This site asks a binder to satisfy two kinds of chemistry at once: nonpolar side chains that favor being covered sit close to charged groups that need water or a polar partner. It spans strands and loops of Replication factor A protein 3 from Marasmiaceae.

Target sequence: MDDKSPPVNSSMLPKFLGKKVRLTCKVINVNEQASRATVQASDGGDVVVQFYGDLEIKNTFIEVVGTVVDETTIKHEATINLGDELGM

The starting design is a 72-residue minibinder: SKKLVKEIKEFMEKTIEELKPILSPKSIEKLEDVKDWFLYLAKENPEISEKEILEGKNQFVNLANFLLEMAQ

Backbone model:
């Protein structure tokens, strides 16, 4: 059994409703007041990340671990920072 | 088909090796994750359609391009 959640892009979210996924993405903006961030996935689609409490985003490029709550929204559970510049 | 899965597996493996000197270890890990998931699905679903197989290839290619674009 695979111990890691499935890696997804934005077009795959409808297939994983209610399931834990991993999304590699670029942070576009964070609206702390609304407790939401907008990120862009590798297929170019925008995804809304709902968070509760402090969202610890220190890098532009991250992997979000979370549960799919609708076709364009993930409920945040964890962030893995990939760095400000990928590669090298 | 089983042949198509094998071709895409070999493509993914070759692509990862070619990108290792260019991309960070974390970025390579994300490509490995997509490859591993693709192979897992193909193993668990022997009747996987060619459409689903090509969607897995496209996911990998999209991620590779995403990571390369950010490295520039």
């Amino acid at each position: 059994m695979d111990d890691k959640s499935p890696p997804v892009n934005s077009s795959m979210l409808p297939k994983f409703l209610g399931k834990k996924v991993r999304l590699t993405c670029k942070v576009i903006n964070v609206n702390e007041q609304a407790s939401r961030a907008t990120v862009q996935a590798s297929d170019g689609g925008d995804v809304v990340v709902q968070f509760y409490g402090d969202l610890e985003i220190k890098n532009t490029f991250i992997e979000v671990v979370g549960t799919v709550v609708d076709e364009t929204t993930i409920k945040h559970e964890a962030t893995i920072n990939l760095g400000d510049e990928l590669g090298m | 088909s089983k042949k198509l899965v094998k071709e895409i597996k070999e493509f993914m493996e070759k692509t990862i090796e070619e990108l290792k000197p260019i991309l960070s270890p974390k970025s390579i890990e994300k490509l490995e994750d997509v490859k591993d998931w693709f192979l897992y699905l193909a193993k668990e679903n022997p009747e996987i359609s060619e459409k689903e197989i090509l969607e897995g290839k496209n996911q990998f290619v999209n991620l590779a391009n995403f990571l390369l674009e950010m490295a520039q």

Its second helix meets the target's Lys4, Pro7, Arg22 and Glu63, while its third lies across the target's Thr24, Ser42 and Phe61. Every structure and outcome here is computed, not measured. Each design is made from, and compared with, the best so far, called the working design.

## Design 1: Position 33

Changing Asp33 to Asn in the binder's second helix makes predicted affinity fall. Aspartate forms salt bridges with the target's Lys4 and Arg22, whereas the neutral amide only grazes target Pro7. Binder Glu29 also loses its bridge to Lys4. Lost charge pairing is a plausible cost in this setting, and Asp33 stays.

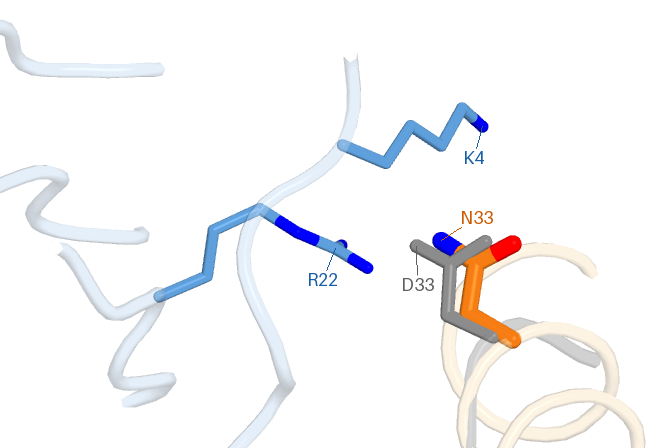
Asp33 to Asn, with the old side chain in gray, the new one in orange, and target Lys4 and Arg22 in blue. Throughout, dashed lines are the polar contacts of just the one model drawn; the text counts only contacts that most of the models share.

## Design 2: Position 59

With Gln59 to Trp in the third helix, the modelled interface deteriorates sharply. Glutamine hydrogen-bonds to the backbone of target Pro7 and rests against Met12. Tryptophan touches both, along with the target's Val8 and Asn9, but gives up the hydrogen bond. Broader contact apparently cannot replace a well-placed polar group.

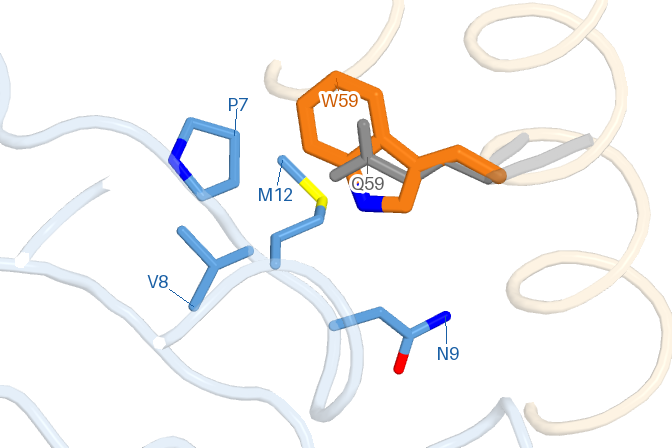
Gln59 to Trp beside target Pro7, Val8, Asn9 and Met12.

## Design 3: Positions 30, 62 and 71

Lys30 to Arg in the second helix comes with Asn62 to Asp and Ala71 to Val in the third, and predicted affinity rises. Arginine keeps lysine's salt bridge to target Glu63 and its contact with Leu82. Asp62 eases away from target Asp43, and Val71 merely brushes target Gly87.

Elsewhere, binder Glu69 gains a salt bridge to target Lys26, while binder Glu55 loses one to target Lys15. No single change can take the credit, and all three enter the working design.

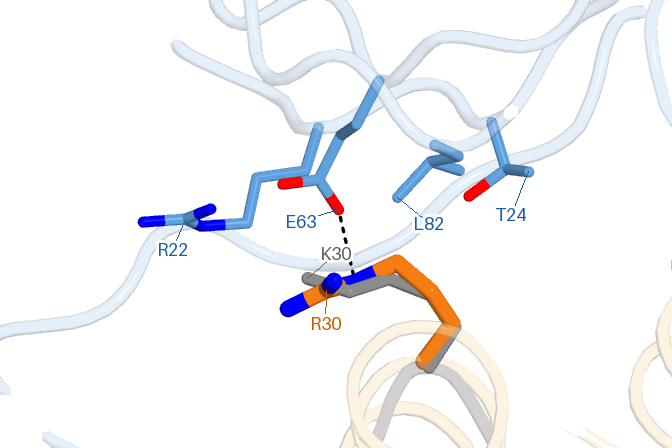
Lys30 to Arg among target Arg22, Thr24, Glu63 and Leu82.

## Design 4: Position 67

Leu67 to Arg, in the third helix, is computed to be strongly unfavorable. Leucine hardly reaches target Thr24, while arginine lies against target Leu82. Binder Arg30 loses its own contact with Leu82, and binder Lys26 loses a hydrogen bond to the backbone of target Asn81. The long, charged newcomer may be displacing useful neighbors.

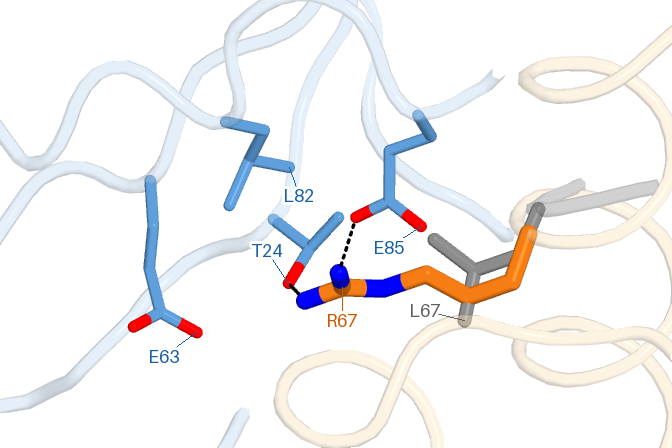
Leu67 to Arg with target Thr24, Glu63, Leu82 and Glu85.

## Design 5: Position 70

Near the end of the third helix, Met70 to Gln leaves predicted affinity about level. Methionine touches the target's Phe61, Leu82 and Gly83, and glutamine retains only Phe61. Binder Ser24 gains a hydrogen bond to the target backbone as binder Lys26 loses one, perhaps an even trade. The working design is unchanged.

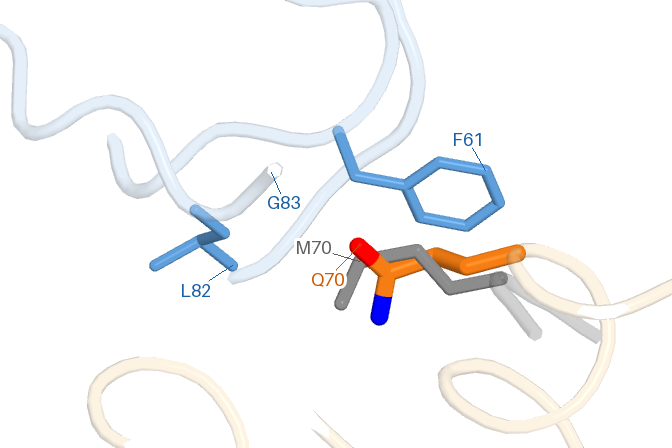
Met70 to Gln near target Phe61, Leu82 and Gly83.

## Design 6: Positions 23, 63 and 66

Leu23 to Tyr, in the loop after the first helix, joins Leu63 to Phe and Phe66 to Tyr in the third helix. Predicted affinity falls steeply. Position 23 has no lasting target contact either way. Phe63 keeps leucine's contact with target Thr24 but loses Ser42, while Tyr66 hydrogen-bonds to the backbone of target Lys26 and Gln40. Extra bulk or the cost of burying a hydroxyl could outweigh those bonds, though the changes cannot be separated.

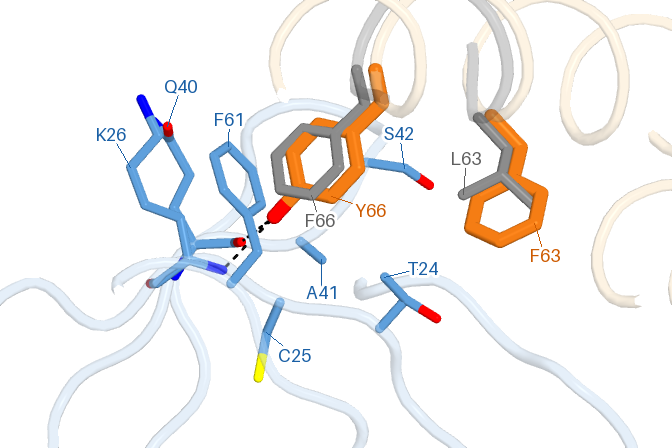
Phe66 to Tyr and Leu63 to Phe against target Thr24, Cys25, Lys26, Gln40, Ala41, Ser42 and Phe61.

## Design 7: Positions 23, 33 and 62

Combining Leu23 to Phe, Asp33 to Ser and Asp62 to Asn leaves the modelled interface about as good as before. Phe23 finds no steady partner, Ser33 gives up the salt bridge to target Lys4, and Asn62 settles against target Ser42. Either the other changes compensate for the missing charge at 33, or it matters less here than in the starting design. None is kept.

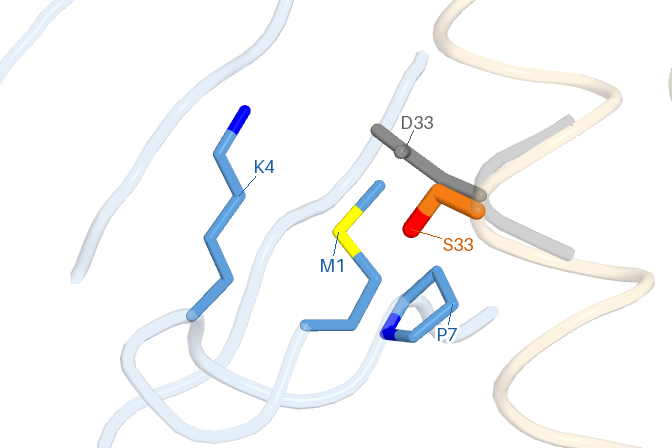
Asp33 to Ser with target Met1, Lys4 and Pro7.

## Design 8: Position 69

Glu69 to Tyr, in the third helix, is computed to be roughly neutral. Glutamate pairs with target Lys26 and leans on target Phe61, while tyrosine only skims them. That salt bridge therefore looks dispensable, although Glu69 remains.

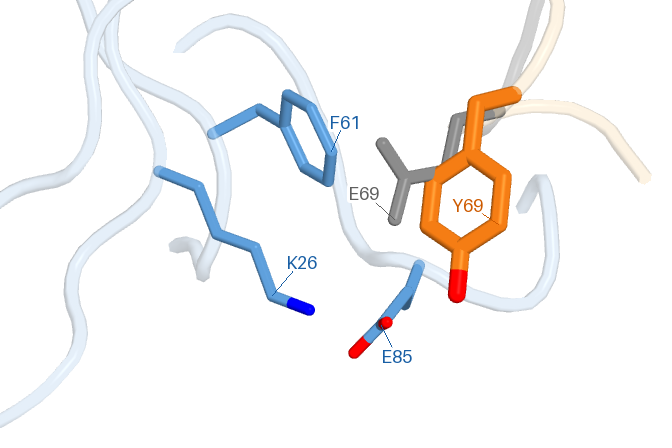
Glu69 to Tyr beside target Lys26, Phe61 and Glu85.

## Design 9: Position 70

With Met70 to Gly, the modelled interface improves. Methionine's packing disappears, as does the salt bridge from binder Glu69, but glycine makes a backbone-to-backbone hydrogen bond with target Leu86. Binder Ser24 also bonds to the Leu86 backbone, and binder Ile22 to that of target Met88. Removing the side chain seems to make room for the tail of the target chain. Gly70 joins the working design.

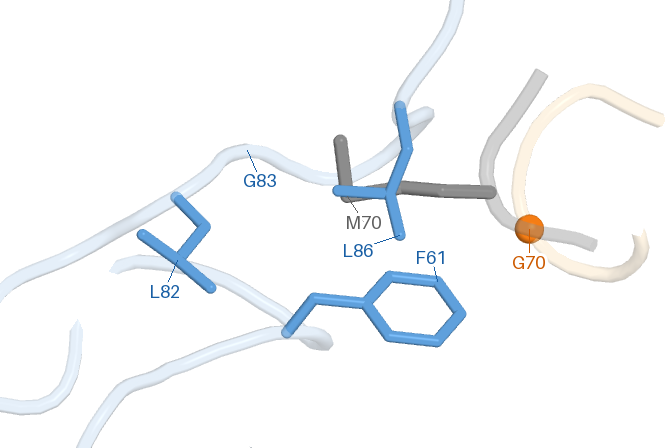
Met70 to Gly with target Phe61, Leu82, Gly83 and Leu86.

## Design 10: Positions 24, 33 and 66

Ser24 to Trp in the loop, Asp33 to Tyr and Phe66 to Leu are together computed to be unfavorable. Trp24 touches target Gly83 and Asp84 but loses the hydrogen bonds to Leu86. Tyr33 trades salt bridges for packing and a bond to the backbone of target Ser5. The smaller Leu66 no longer reaches target Lys26 or Ala41. The whole binder also shifts, making blame hard to assign.

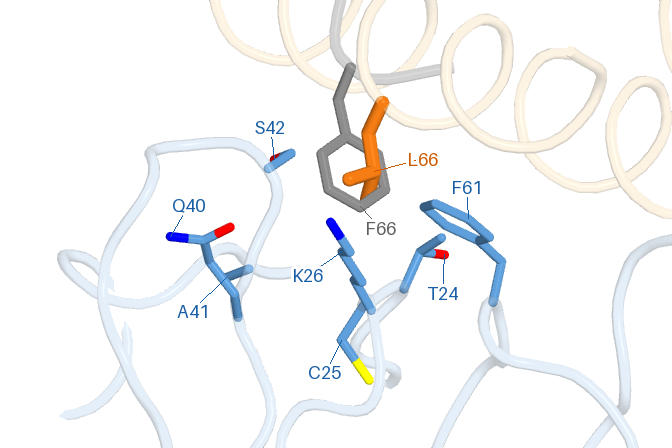
Phe66 to Leu facing target Thr24, Cys25, Lys26, Gln40, Ala41, Ser42 and Phe61.

## Design 11: Positions 24, 37 and 71

When Ser24 to Trp accompanies Trp37 to Val and Val71 to Phe, predicted affinity falls a long way. The hydrogen bonds from binder positions 22 and 24 to the target's tail vanish. In the second helix, Val37 covers target Pro7 but not Pro6, where tryptophan spans both, and Phe71 loses valine's contact with target Gly87. Loosening both ends of the target chain at once may explain the drop.

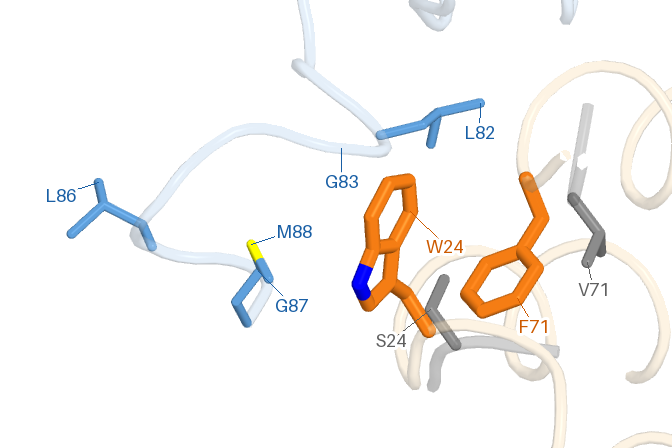
Ser24 to Trp and Val71 to Phe with target Leu82, Gly83, Leu86, Gly87 and Met88.

## Design 12: Position 36

Asp36 to Arg reverses a charge on the second helix, and predicted affinity hardly moves. Aspartate has no regular target partner, while arginine comes near the similarly positive target Lys4. Water may screen the repulsion. The change is not carried forward.

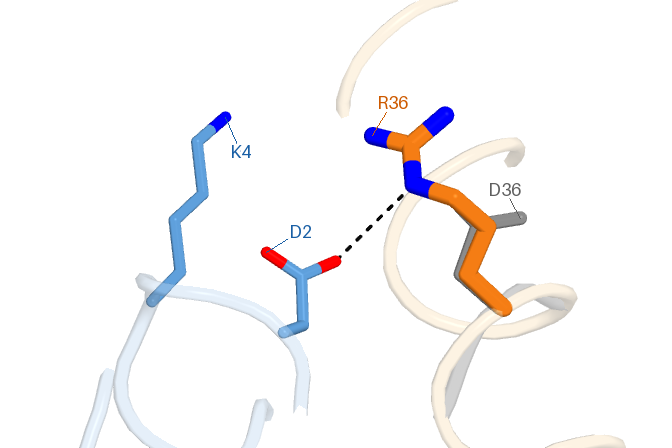
Asp36 to Arg near target Asp2 and Lys4.

## Design 13: Positions 21, 36 and 40

Pro21 to Ile in the first helix, with Asp36 to Glu and Tyr40 to Met in the second, is computed to make little difference. Either residue at 21 just grazes target Met88, and neither acid at 36 engages the target. Met40 loses tyrosine's contact with target Met1, which appears to contribute little. The working design stands.

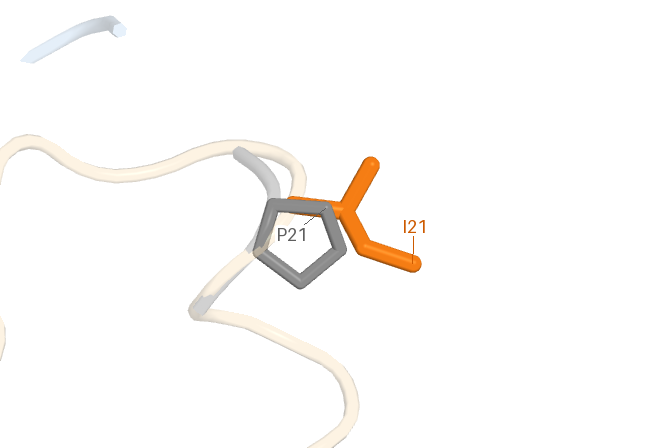
Pro21 to Ile, with no target residue close enough to draw.

## Design 14: Positions 25, 59 and 70

After Pro25 to Glu at the start of the second helix, Gln59 to Glu and Gly70 to Ala, the modelled interface deteriorates badly. Glu25 loses only a faint contact with target Met88. Glu59 lacks glutamine's amide donor, and the bond to target Pro7 disappears. Ala70 touches target Phe61, but the tail's hydrogen bonds to binder positions 22, 24 and 70 are gone. Even a methyl group may obstruct the tail, though its effect is not isolated here.

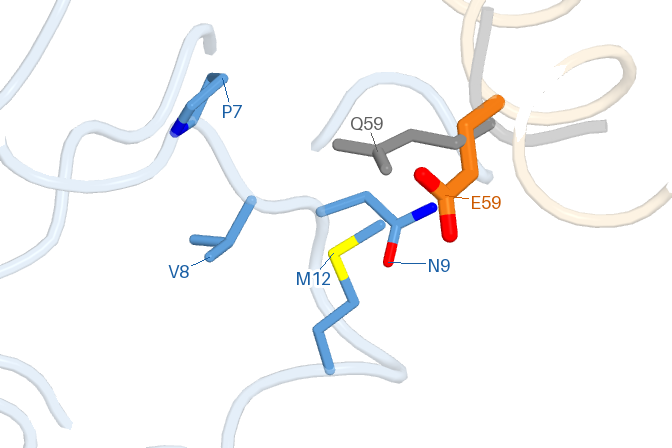
Gln59 to Glu beside target Pro7, Val8, Asn9 and Met12.

## Design 15: Positions 27, 34 and 63

Ser27 to Ala and Val34 to Arg in the second helix, plus Leu63 to Ala, make predicted affinity fall. Ala27 lacks the hydroxyl that bonds to the backbone of target Leu86. Arg34 loses valine's close fit against target Pro7, and Ala63 gives up leucine's packing with target Thr24 and Ser42. Binder Gln59 also loses its bond to Pro7, so several losses probably add up.

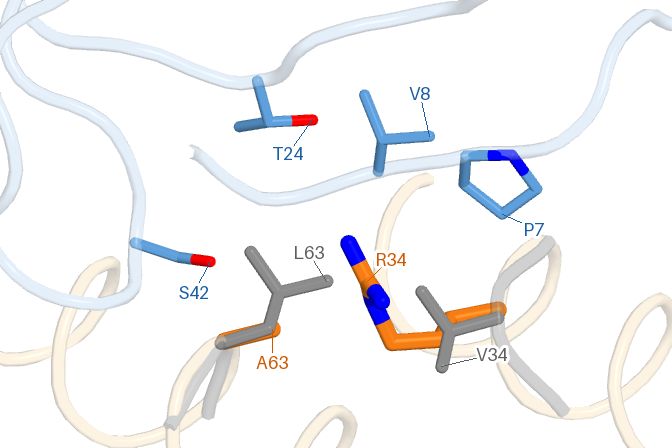
Val34 to Arg and Leu63 to Ala with target Pro7, Val8, Thr24 and Ser42.

## Design 16: Positions 23, 62 and 71

The combination of Leu23 to Tyr, Asp62 to Thr and Val71 to Ser is computed to be highly unfavorable. Thr62 gains contact with target Ser42 and Asp43. However, Tyr23 loses leucine's light touch on the tail, Ser71 no longer rests on target Gly87, and binder Ile22 and Ser24 lose their hydrogen bonds to the tail. Releasing that segment is the likeliest cost.

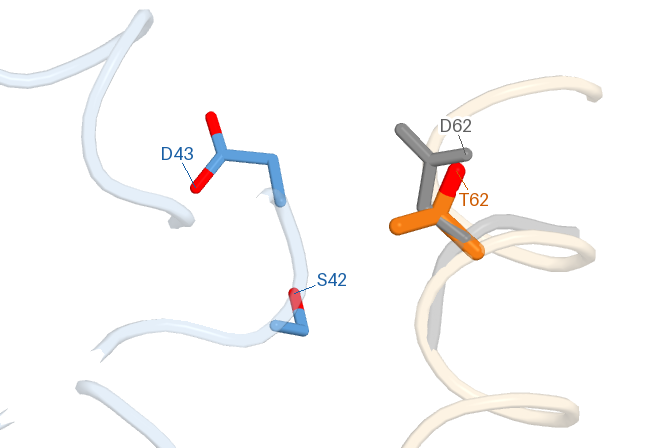
Asp62 to Thr next to target Ser42 and Asp43.

## Design 17: Position 24

With Ser24 to Ala alone, predicted affinity holds steady. The side-chain bonds from binder positions 24 and 27 to target Leu86 disappear, but Ala24 preserves the backbone-to-backbone bond. This suggests that the loop's main chain matters more than its hydroxyl. Serine is retained.

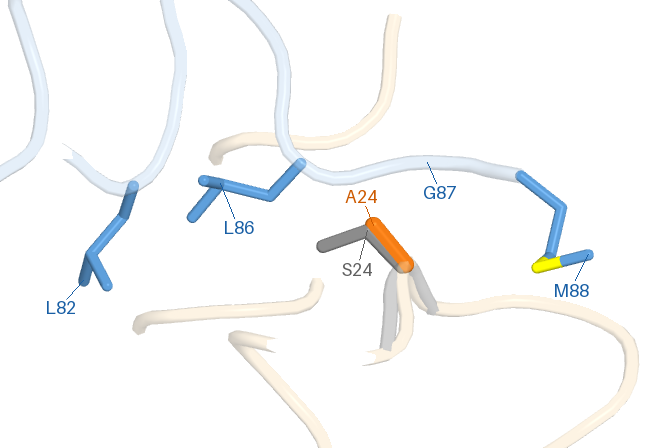
Ser24 to Ala with target Leu82, Leu86, Gly87 and Met88.

## Design 18: Position 3

Lys3 to Glu, in the first helix, leaves the modelled interface essentially unchanged and is not adopted. Neither residue has a sustained contact with the target, which probably explains the tolerance.

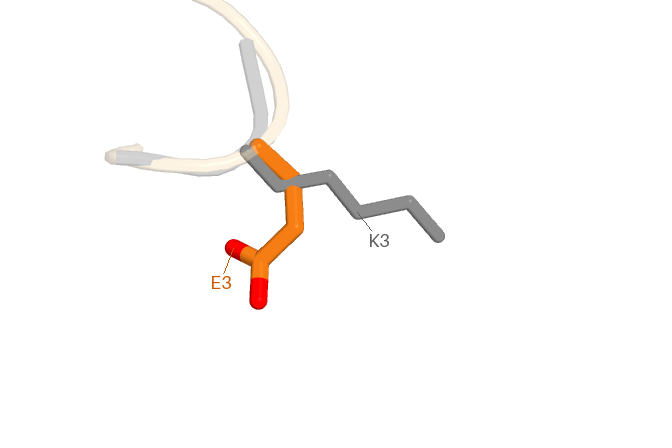
Lys3 to Glu, with no target residue near enough to show.

## Design 19: Position 71

Val71 to Ala restores the starting residue and is computed to be about neutral. Valine sits against target Gly87, whereas alanine only brushes it and Leu86. Valine's extra packing seems to add little in this setting, though it stays in the working design.

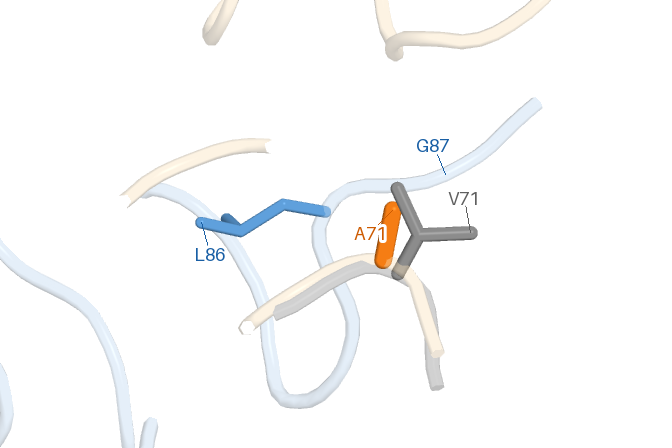
Val71 to Ala near target Leu86 and Gly87.

## What this target wants

The best overall is design 9, which carries Lys30 to Arg, Asn62 to Asp, Met70 to Gly and Ala71 to Val. Its predicted affinity is far above that of the start, and its interface is modelled with confidence.

Final sequence: SKKLVKEIKEFMEKTIEELKPILSPKSIERLEDVKDWFLYLAKENPEISEKEILEGKNQFVDLANFLLEGVQ

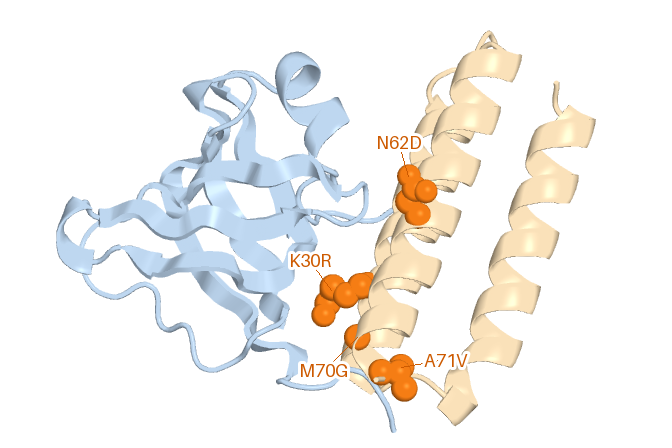
The final complex, with the target in pale blue, the binder in pale orange, and side chains that differ from the start as orange spheres.

The predictions favor a binder that leaves room for the target's tail. Glycine at binder position 70, the only change that helps when made alone, lets the backbone at 22, 24 and 70 pair with target Leu86 and Met88. A small residue, serine or alanine, suits position 24.

They also favor keeping the binder's nonpolar Leu63 and Phe66 over target Thr24 and Ser42, and its Val34 and Trp37 against target Pro7, although this evidence comes from combined changes. Binder Gln59 supplies an amide donor for the Pro7 backbone. Binder Arg30 pairs with target Glu63, and an acid at 33 suits target Lys4 and Arg22, though its loss is tolerated in one combination.

The clearest things to avoid are tryptophan at 59 and arginine at 67. Combinations that put tyrosine at 23, tryptophan at 24 or alanine at 70 also lower predicted affinity, while binder positions 3, 21, 36, 40 and 69 accept the changes tried. At this site, the predictions tend to favor preserving backbone hydrogen bonds and existing packing over adding larger side chains.